Refining a minibinder against TsaE

We start with an 84-residue minibinder that rests its third and fourth helices against TsaE, a tRNA threonylcarbamoyladenosine biosynthesis protein from Alphaproteobacteria. Every structure and binding outcome here is computed rather than measured.

The target sequence: MSKTVTVSDQTGTEALAARLAAIAKPGDVILMHGTLGMGKSAFCRAFIRAVADNPHEEVPSPTFTLVQIYELDRLPVWHFDLYRLSDPEEIHELDIEDAFADAVSLIEWPDRLEYLTPENRLDIHIEPGSTPDGRVFILEPSGDDWVTRIDQLAGEGV

The starting binder: MSERERIIEENAEEFFEFVREQIEKGRITLEEVEELSQFEFDGSVRAMIKLHKFVYKRLFPDMTSSERNRLYILLARLLDRRFF

Folding the sequences together gives this model.
Amino acid sequence: MSKTVTVSDQTGTEALAARLAAIAKPGDVILMHGTLGMGKSAFCRAFIRAVADNPHEEVPSPTFTLVQIYELDRLPVWHFDLYRLSDPEEIHELDIEDAFADAVSLIEWPDRLEYLTPENRLDIHIEPGSTPDGRVFILEPSGDDWVTRIDQLAGEGV
Amino acid sequence: MSERERIIEENAEEFFEFVREQIEKGRITLEEVEELSQFEFDGSVRAMIKLHKFVYKRLFPDMTSSERNRLYILLARLLDRRFF
């Protein structure tokens, strides 16, 4: 069952990202949906900084680089931006299957995955909230493990 | 000097300082740096895929994963002609 989290500003986005980072495990795939400017990269940066336990971790946008790999002590994270890619063969050449096997995959513009989309995943949809910096995050788990973890996340508060 | 030119110079200095540090640590050799400098890059998606494979799979076997990721990010900034 999906869960909706409403945040009023950037600090709320960062708090949500940190909560998800705390429950993340190797092999997790998190798909970031939202139009340009909705905060996909800001969420991913906060997630990576939380895993790194370092608010100064350098996390530039991967729009140009396509993928950036963070070999963090607690948990490896691969950050993909698939916007510029036109077919799944290009995605294979970025070693996405290695990320799926051994790391957390944060994937912006995930519709480009097509048939590569894992059955066990978390889809995060970001929509505008009621304030200029406010956002609505819709967390859609797929697979029993994700469903359980997202249910437990809801029990921990905002 | 324009703001764009200043940023390009700062990115280049950061990249070369990192590379110098890696050579001093024995993580990379001058020959490996020369091979990278001969890499043809036009900024296309295909070129970025090749650069990813080059950095992560083919060169600098003595670098740690963190060092390779840092090199890749710094190099991509140097090659990226759009700034924010």

Helix 3 lays M48 against the target's F64 and L66, and pairs its positive side chains with the target's acidic E93, D95 and D98. Just before it, the binder's G43 makes a backbone hydrogen bond to target R84. Helix 4 runs along the target between E58 and E71.

Our first step combines S2T and D80N, and the modelled interface improves. Position 2, in a loop, has no lasting contact either way. On helix 4, residue 80 loses its charge and its contact with target F64. Some other contacts go, but binder H52 gains a hydrogen bond to the target's L94 backbone, and Y56 settles against target W78 and D95. We cannot divide the credit, and both changes enter the current lead.

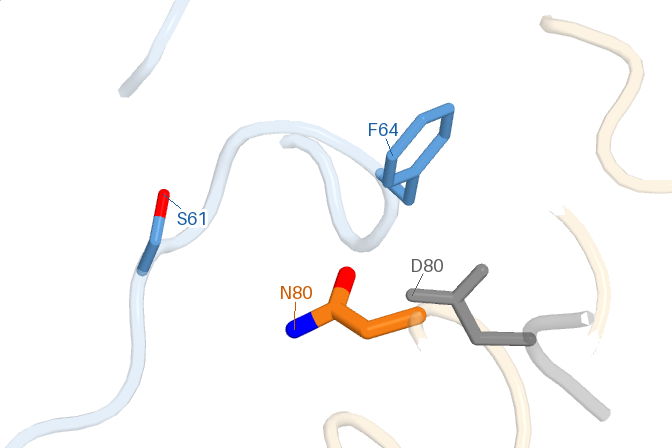
D80N near target S61 and F64, with the old side chain gray, the new one orange and target residues blue. Throughout, dashed lines are the polar contacts of just the one model drawn; some don't hold up in repeat predictions, and the text doesn't count them.

Next is Y56F, on helix 3, and predicted binding stays about the same. Without its hydroxyl, the ring loses a hydrogen bond to target D98 and leaves W78 and D95, keeping I69. New contacts elsewhere may compensate. We keep the tyrosine.

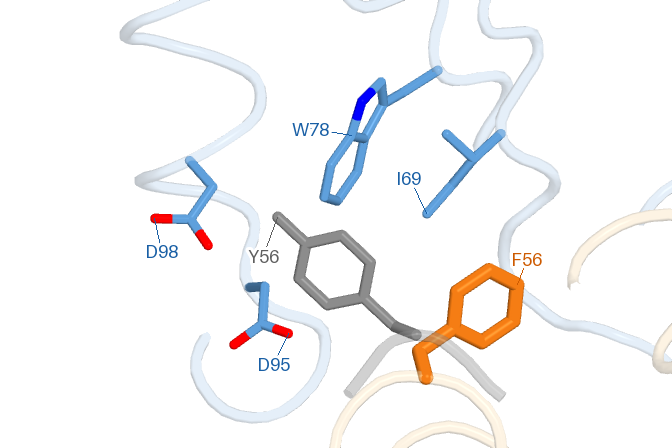
Y56F beside target I69, W78, D95 and D98.

With M48W, the design is predicted to bind more weakly. Tryptophan keeps this helix 3 position on target F64 and L66, adding T65 and a hydrogen bond to the F64 backbone. Those contacts don't explain the setback, and the change is dropped.

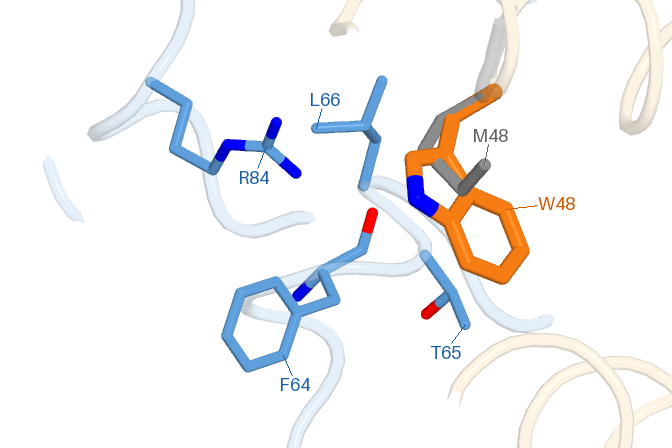
M48W with target F64, T65, L66 and R84.

M48Y puts another ring there, and the modelled interface deteriorates sharply. Tyrosine reaches target T65 and R84 as well, while binder H52 and Y56 lose contacts. Taking both rings together, the site seems to prefer slim, flexible methionine, which stays.

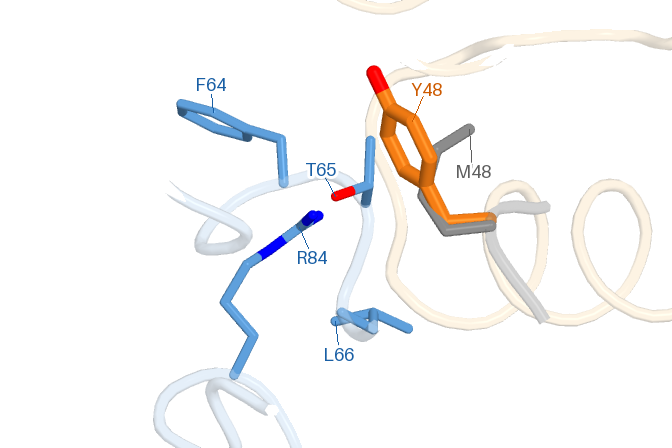
M48Y with target F64, T65, L66 and R84.

Now we pair G43A with F83A, and predicted binding is far weaker. The loop glycine had bonded to target R84, and F83 on helix 4 lay against target F64. The variant cannot be placed reliably, so it is set aside. A strained loop or the missing ring could be responsible.

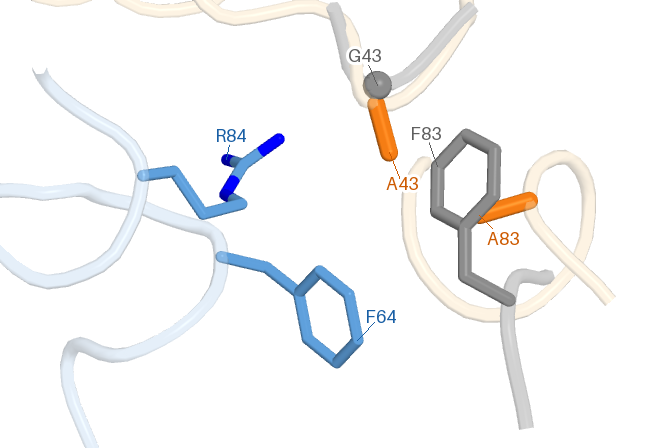
F83A and G43A with target F64 and R84.

F84G changes the binder's last residue, and the design is predicted to bind more tightly. The phenylalanine had no stable partner, and glycine only grazes target F64. The gains lie elsewhere: binder N69 bonds to the target's E71 backbone, while Y72 and L79 meet target I69 and T65, respectively. Perhaps shedding an idle ring lets helix 4 settle. This becomes the current lead.

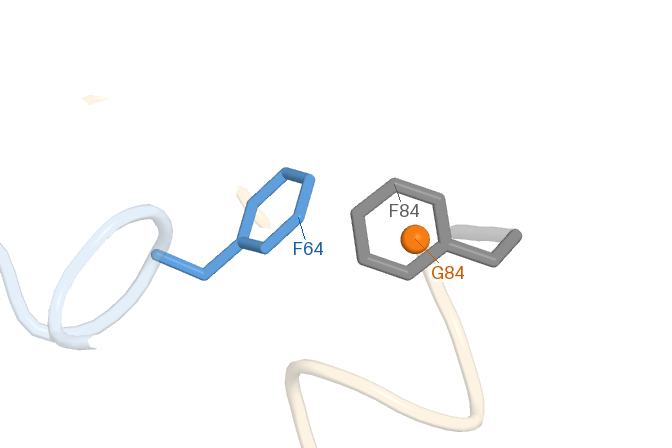
F84G near target F64.

When L75F and G84A come together, the modelled interface deteriorates. Before and after, position 75 on helix 4 just brushes target T65, as the terminal residue does target F64. The contacts offer no explanation, and we keep neither change.

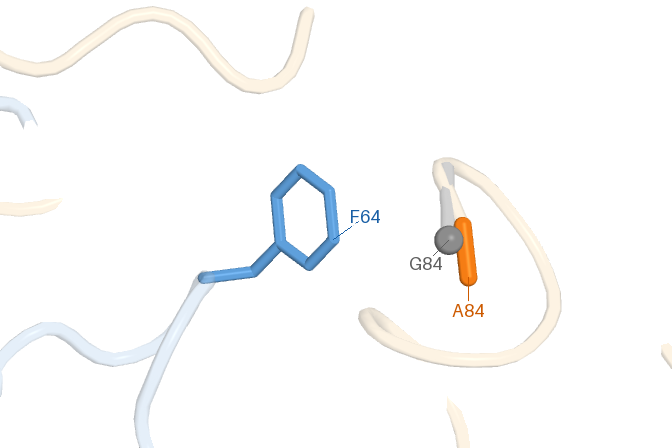
G84A near target F64.

G43A with N69Y is predicted to bind far more weakly. The original residues made hydrogen bonds to target R84 and, from helix 4, the E71 backbone; now no dependable arrangement emerges. Both variants carrying G43A have ended this way, suggesting that the loop needs glycine's backbone freedom, though that change is never tested alone. The current lead stands.

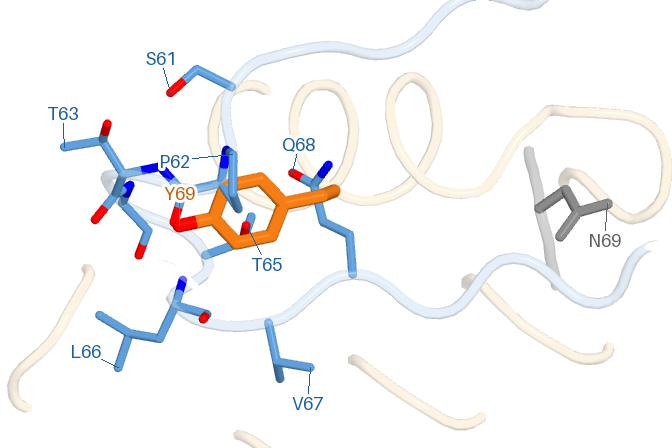
N69Y, laid onto the earlier design's pose, with target residues S61 through Q68.

V45L leaves the modelled interface about as good as before. Valine, on helix 3, touches target R84 and L85, and the longer leucine also reaches L66. There seems to be room for an extra carbon but little reward, so valine stays.

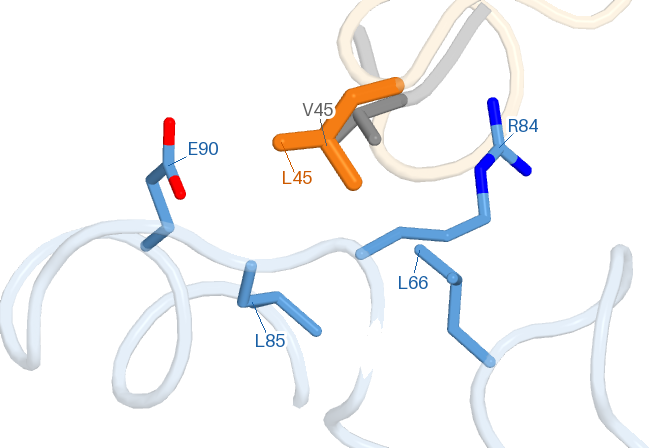
V45L among target L66, R84, L85 and E90.

Back on helix 4, we try L75A and A76L, and the modelled interface deteriorates greatly. Position 75 loses its faint contact with target T65, and position 76 trades target P60 for F64 and T65. The binder shifts, costing its H52 and Y56 some contacts. Leucine may be too bulky here, and the pair is discarded.

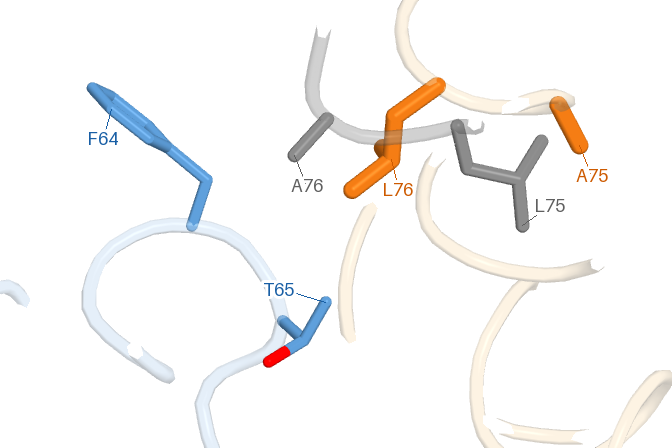
A76L and L75A with target F64 and T65, the old binder laid onto the new pose.

With N80L, predicted binding is much weaker. In the current lead, this helix 4 asparagine forms a hydrogen bond to the target's S61 backbone. Leucine's side chain cannot, and it lies against target F64 instead, while the binder's R68 and N69 lose their bonds to target E71. The polar link appears more valuable than added hydrophobic contact, and N80 remains.

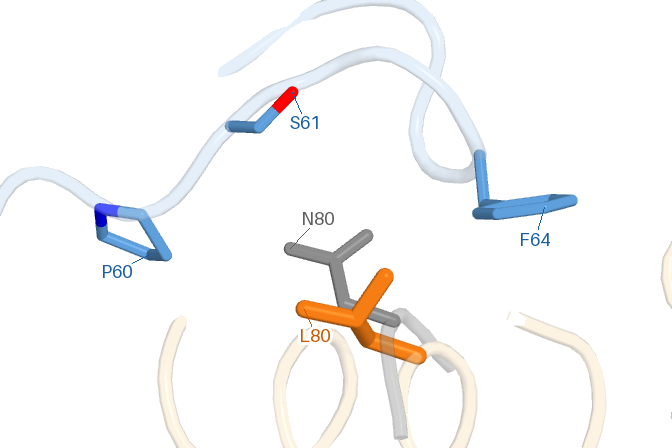
N80L with target P60, S61 and F64.

The next step joins A76L to R77Y, and the design is predicted to bind far more weakly. Leucine again leaves target P60 for F64 and T65, and again the binder shifts, which casts suspicion on bulk at 76. But tyrosine also gives up arginine's salt bridge to target E58, so either change could matter. Neither is kept.

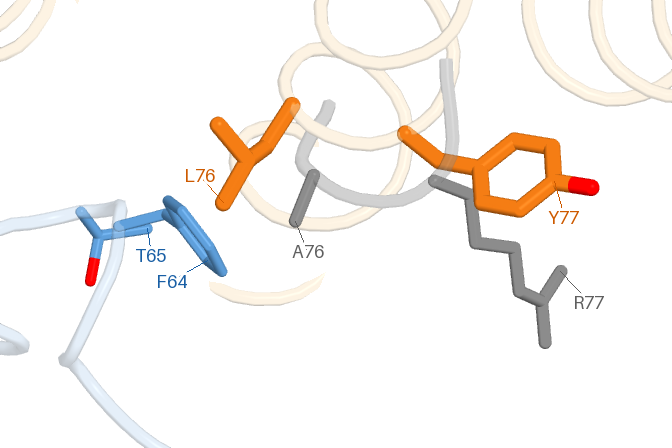
A76L and R77Y with target F64 and T65, the old binder laid onto the new pose.

On helix 3, I49R and H52Y make the modelled interface much worse. Arginine adds salt bridges to target E90 and E93, which isoleucine merely touched. Tyrosine keeps histidine's hydrogen bond to target D95 but loses the one to the L94 backbone, and binder Y56 comes away from target W78, D95 and D98. The larger ring may disturb its neighbor. Despite the new salt bridges, we leave both changes behind.

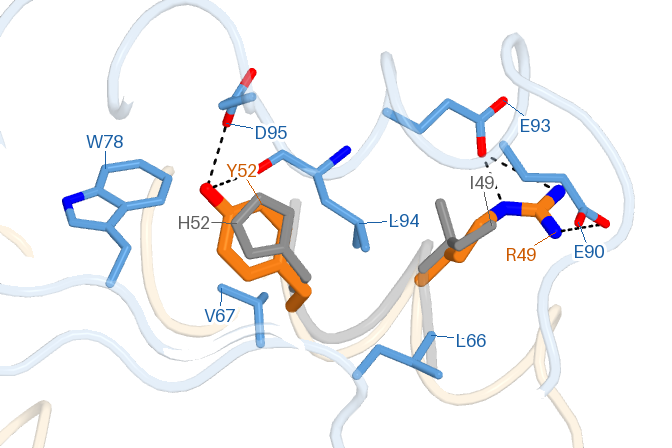
H52Y and I49R with target residues including V67, E90, E93, L94 and D95.

For H52E with A76Q, the prediction is far weaker binding. Histidine's contacts with target V67, L94 and D95, and alanine's with P60, give way to a complex too uncertain to read. Target D95 might repel the glutamate, and glutamine might be too large. The current lead is unchanged.

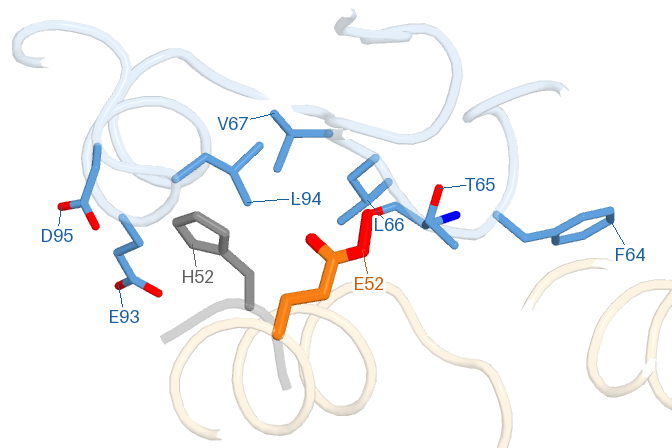
H52E with target residues including V67, E93, L94 and D95.

Take Y72L and A76K, both on helix 4: the modelled interface deteriorates markedly. Where tyrosine covered target Q68 and I69, leucine only skims T65. Lysine leaves target P60 for F64 and a hydrogen bond to the S61 backbone. We drop the pair. Every larger residue at 76 has fared badly, though always alongside another change.

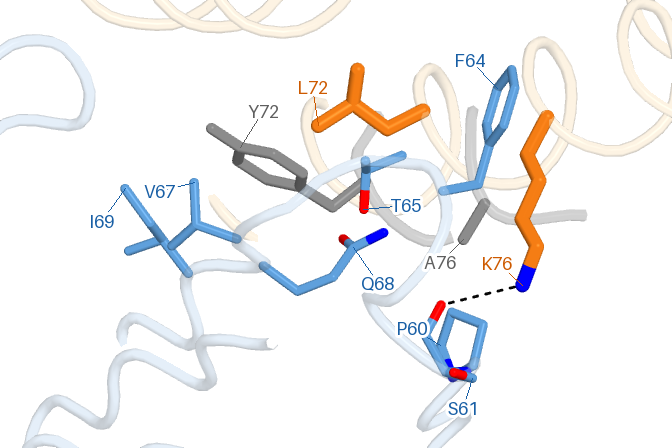
A76K and Y72L with target residues including P60, S61, F64, T65, Q68 and I69.

Y56D, on helix 3, is predicted to bind more weakly. Tyrosine lay against target I69, W78, D95 and D98, with a hydrogen bond to D98. Aspartate loses these contacts and brings a negative charge close to D95, which also loses its bonds to binder H52 and K57. Repulsion is a likely cause, and the change is not kept.

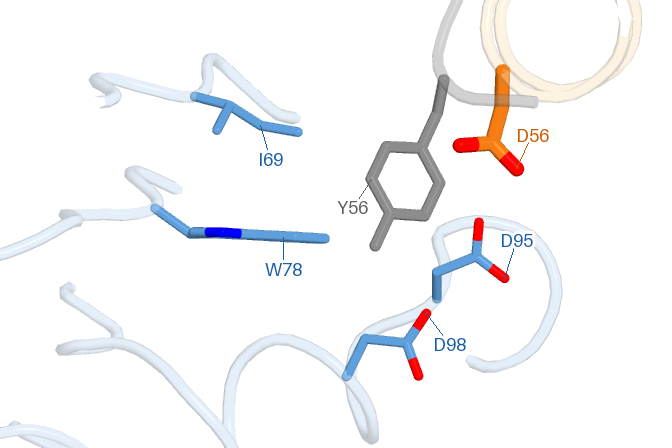
Y56D beside target I69, W78, D95 and D98.

Now Y56K comes with Y72Q, and the modelled interface improves. Lysine still lies along target I69, W78 and D95, and forms a salt bridge with D98. Glutamine keeps target Q68 but releases I69. Nearby, binder K53 gains a salt bridge to target E93 as K57 loses one to D95. Charge at 56 would fit the series, with phenylalanine making little difference and aspartate hurting, but Y72Q may contribute too. Both are carried forward.

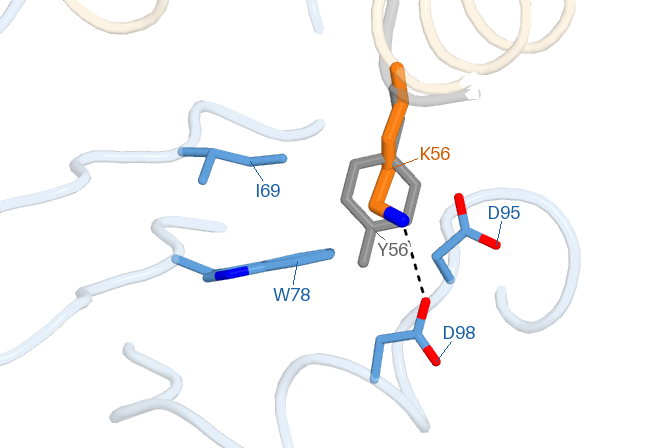
Y56K beside target I69, W78, D95 and D98.

That gives us the best design overall, carrying S2T, Y56K, Y72Q, D80N and F84G. Its interface is modelled with confidence, and it is predicted to bind far more tightly than the starting design.

Its sequence: MTERERIIEENAEEFFEFVREQIEKGRITLEEVEELSQFEFDGSVRAMIKLHKFVKKRLFPDMTSSERNRLQILLARLLNRRFG

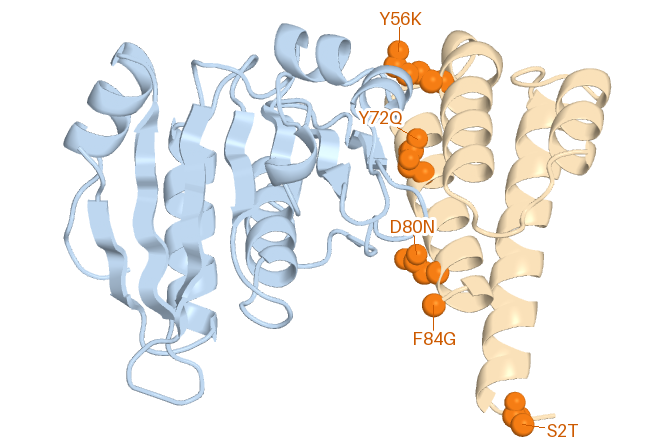
The whole final complex, with the target pale blue, the binder pale orange and side chains that differ from the start as orange spheres.

So what does this target want? On helix 3, the predictions favor flexible M48 against target F64 and L66, modest hydrophobic side chains at 45 and 49, and H52 bonding to target D95 and the L94 backbone. They favor positive charges facing the acidic patch, with binder R46 and K53 at target E93, and K56 at D98.

On helix 4, the favored design is largely polar: S65, R68 and N69 engage target E71, Q72 meets target Q68, R77 pairs with target E58, and N80 bonds to the target's S61 backbone. Small A76 sits against target P60, and F83 against target F64. Glycine is favored at the binder's end, and probably at 43.

The predictions argue against aromatic rings at binder position 48, negative charge at 56, leucine at 80 and, less certainly, bulk at 76. Above all, they favor judging a new contact by what happens to the rest of the interface.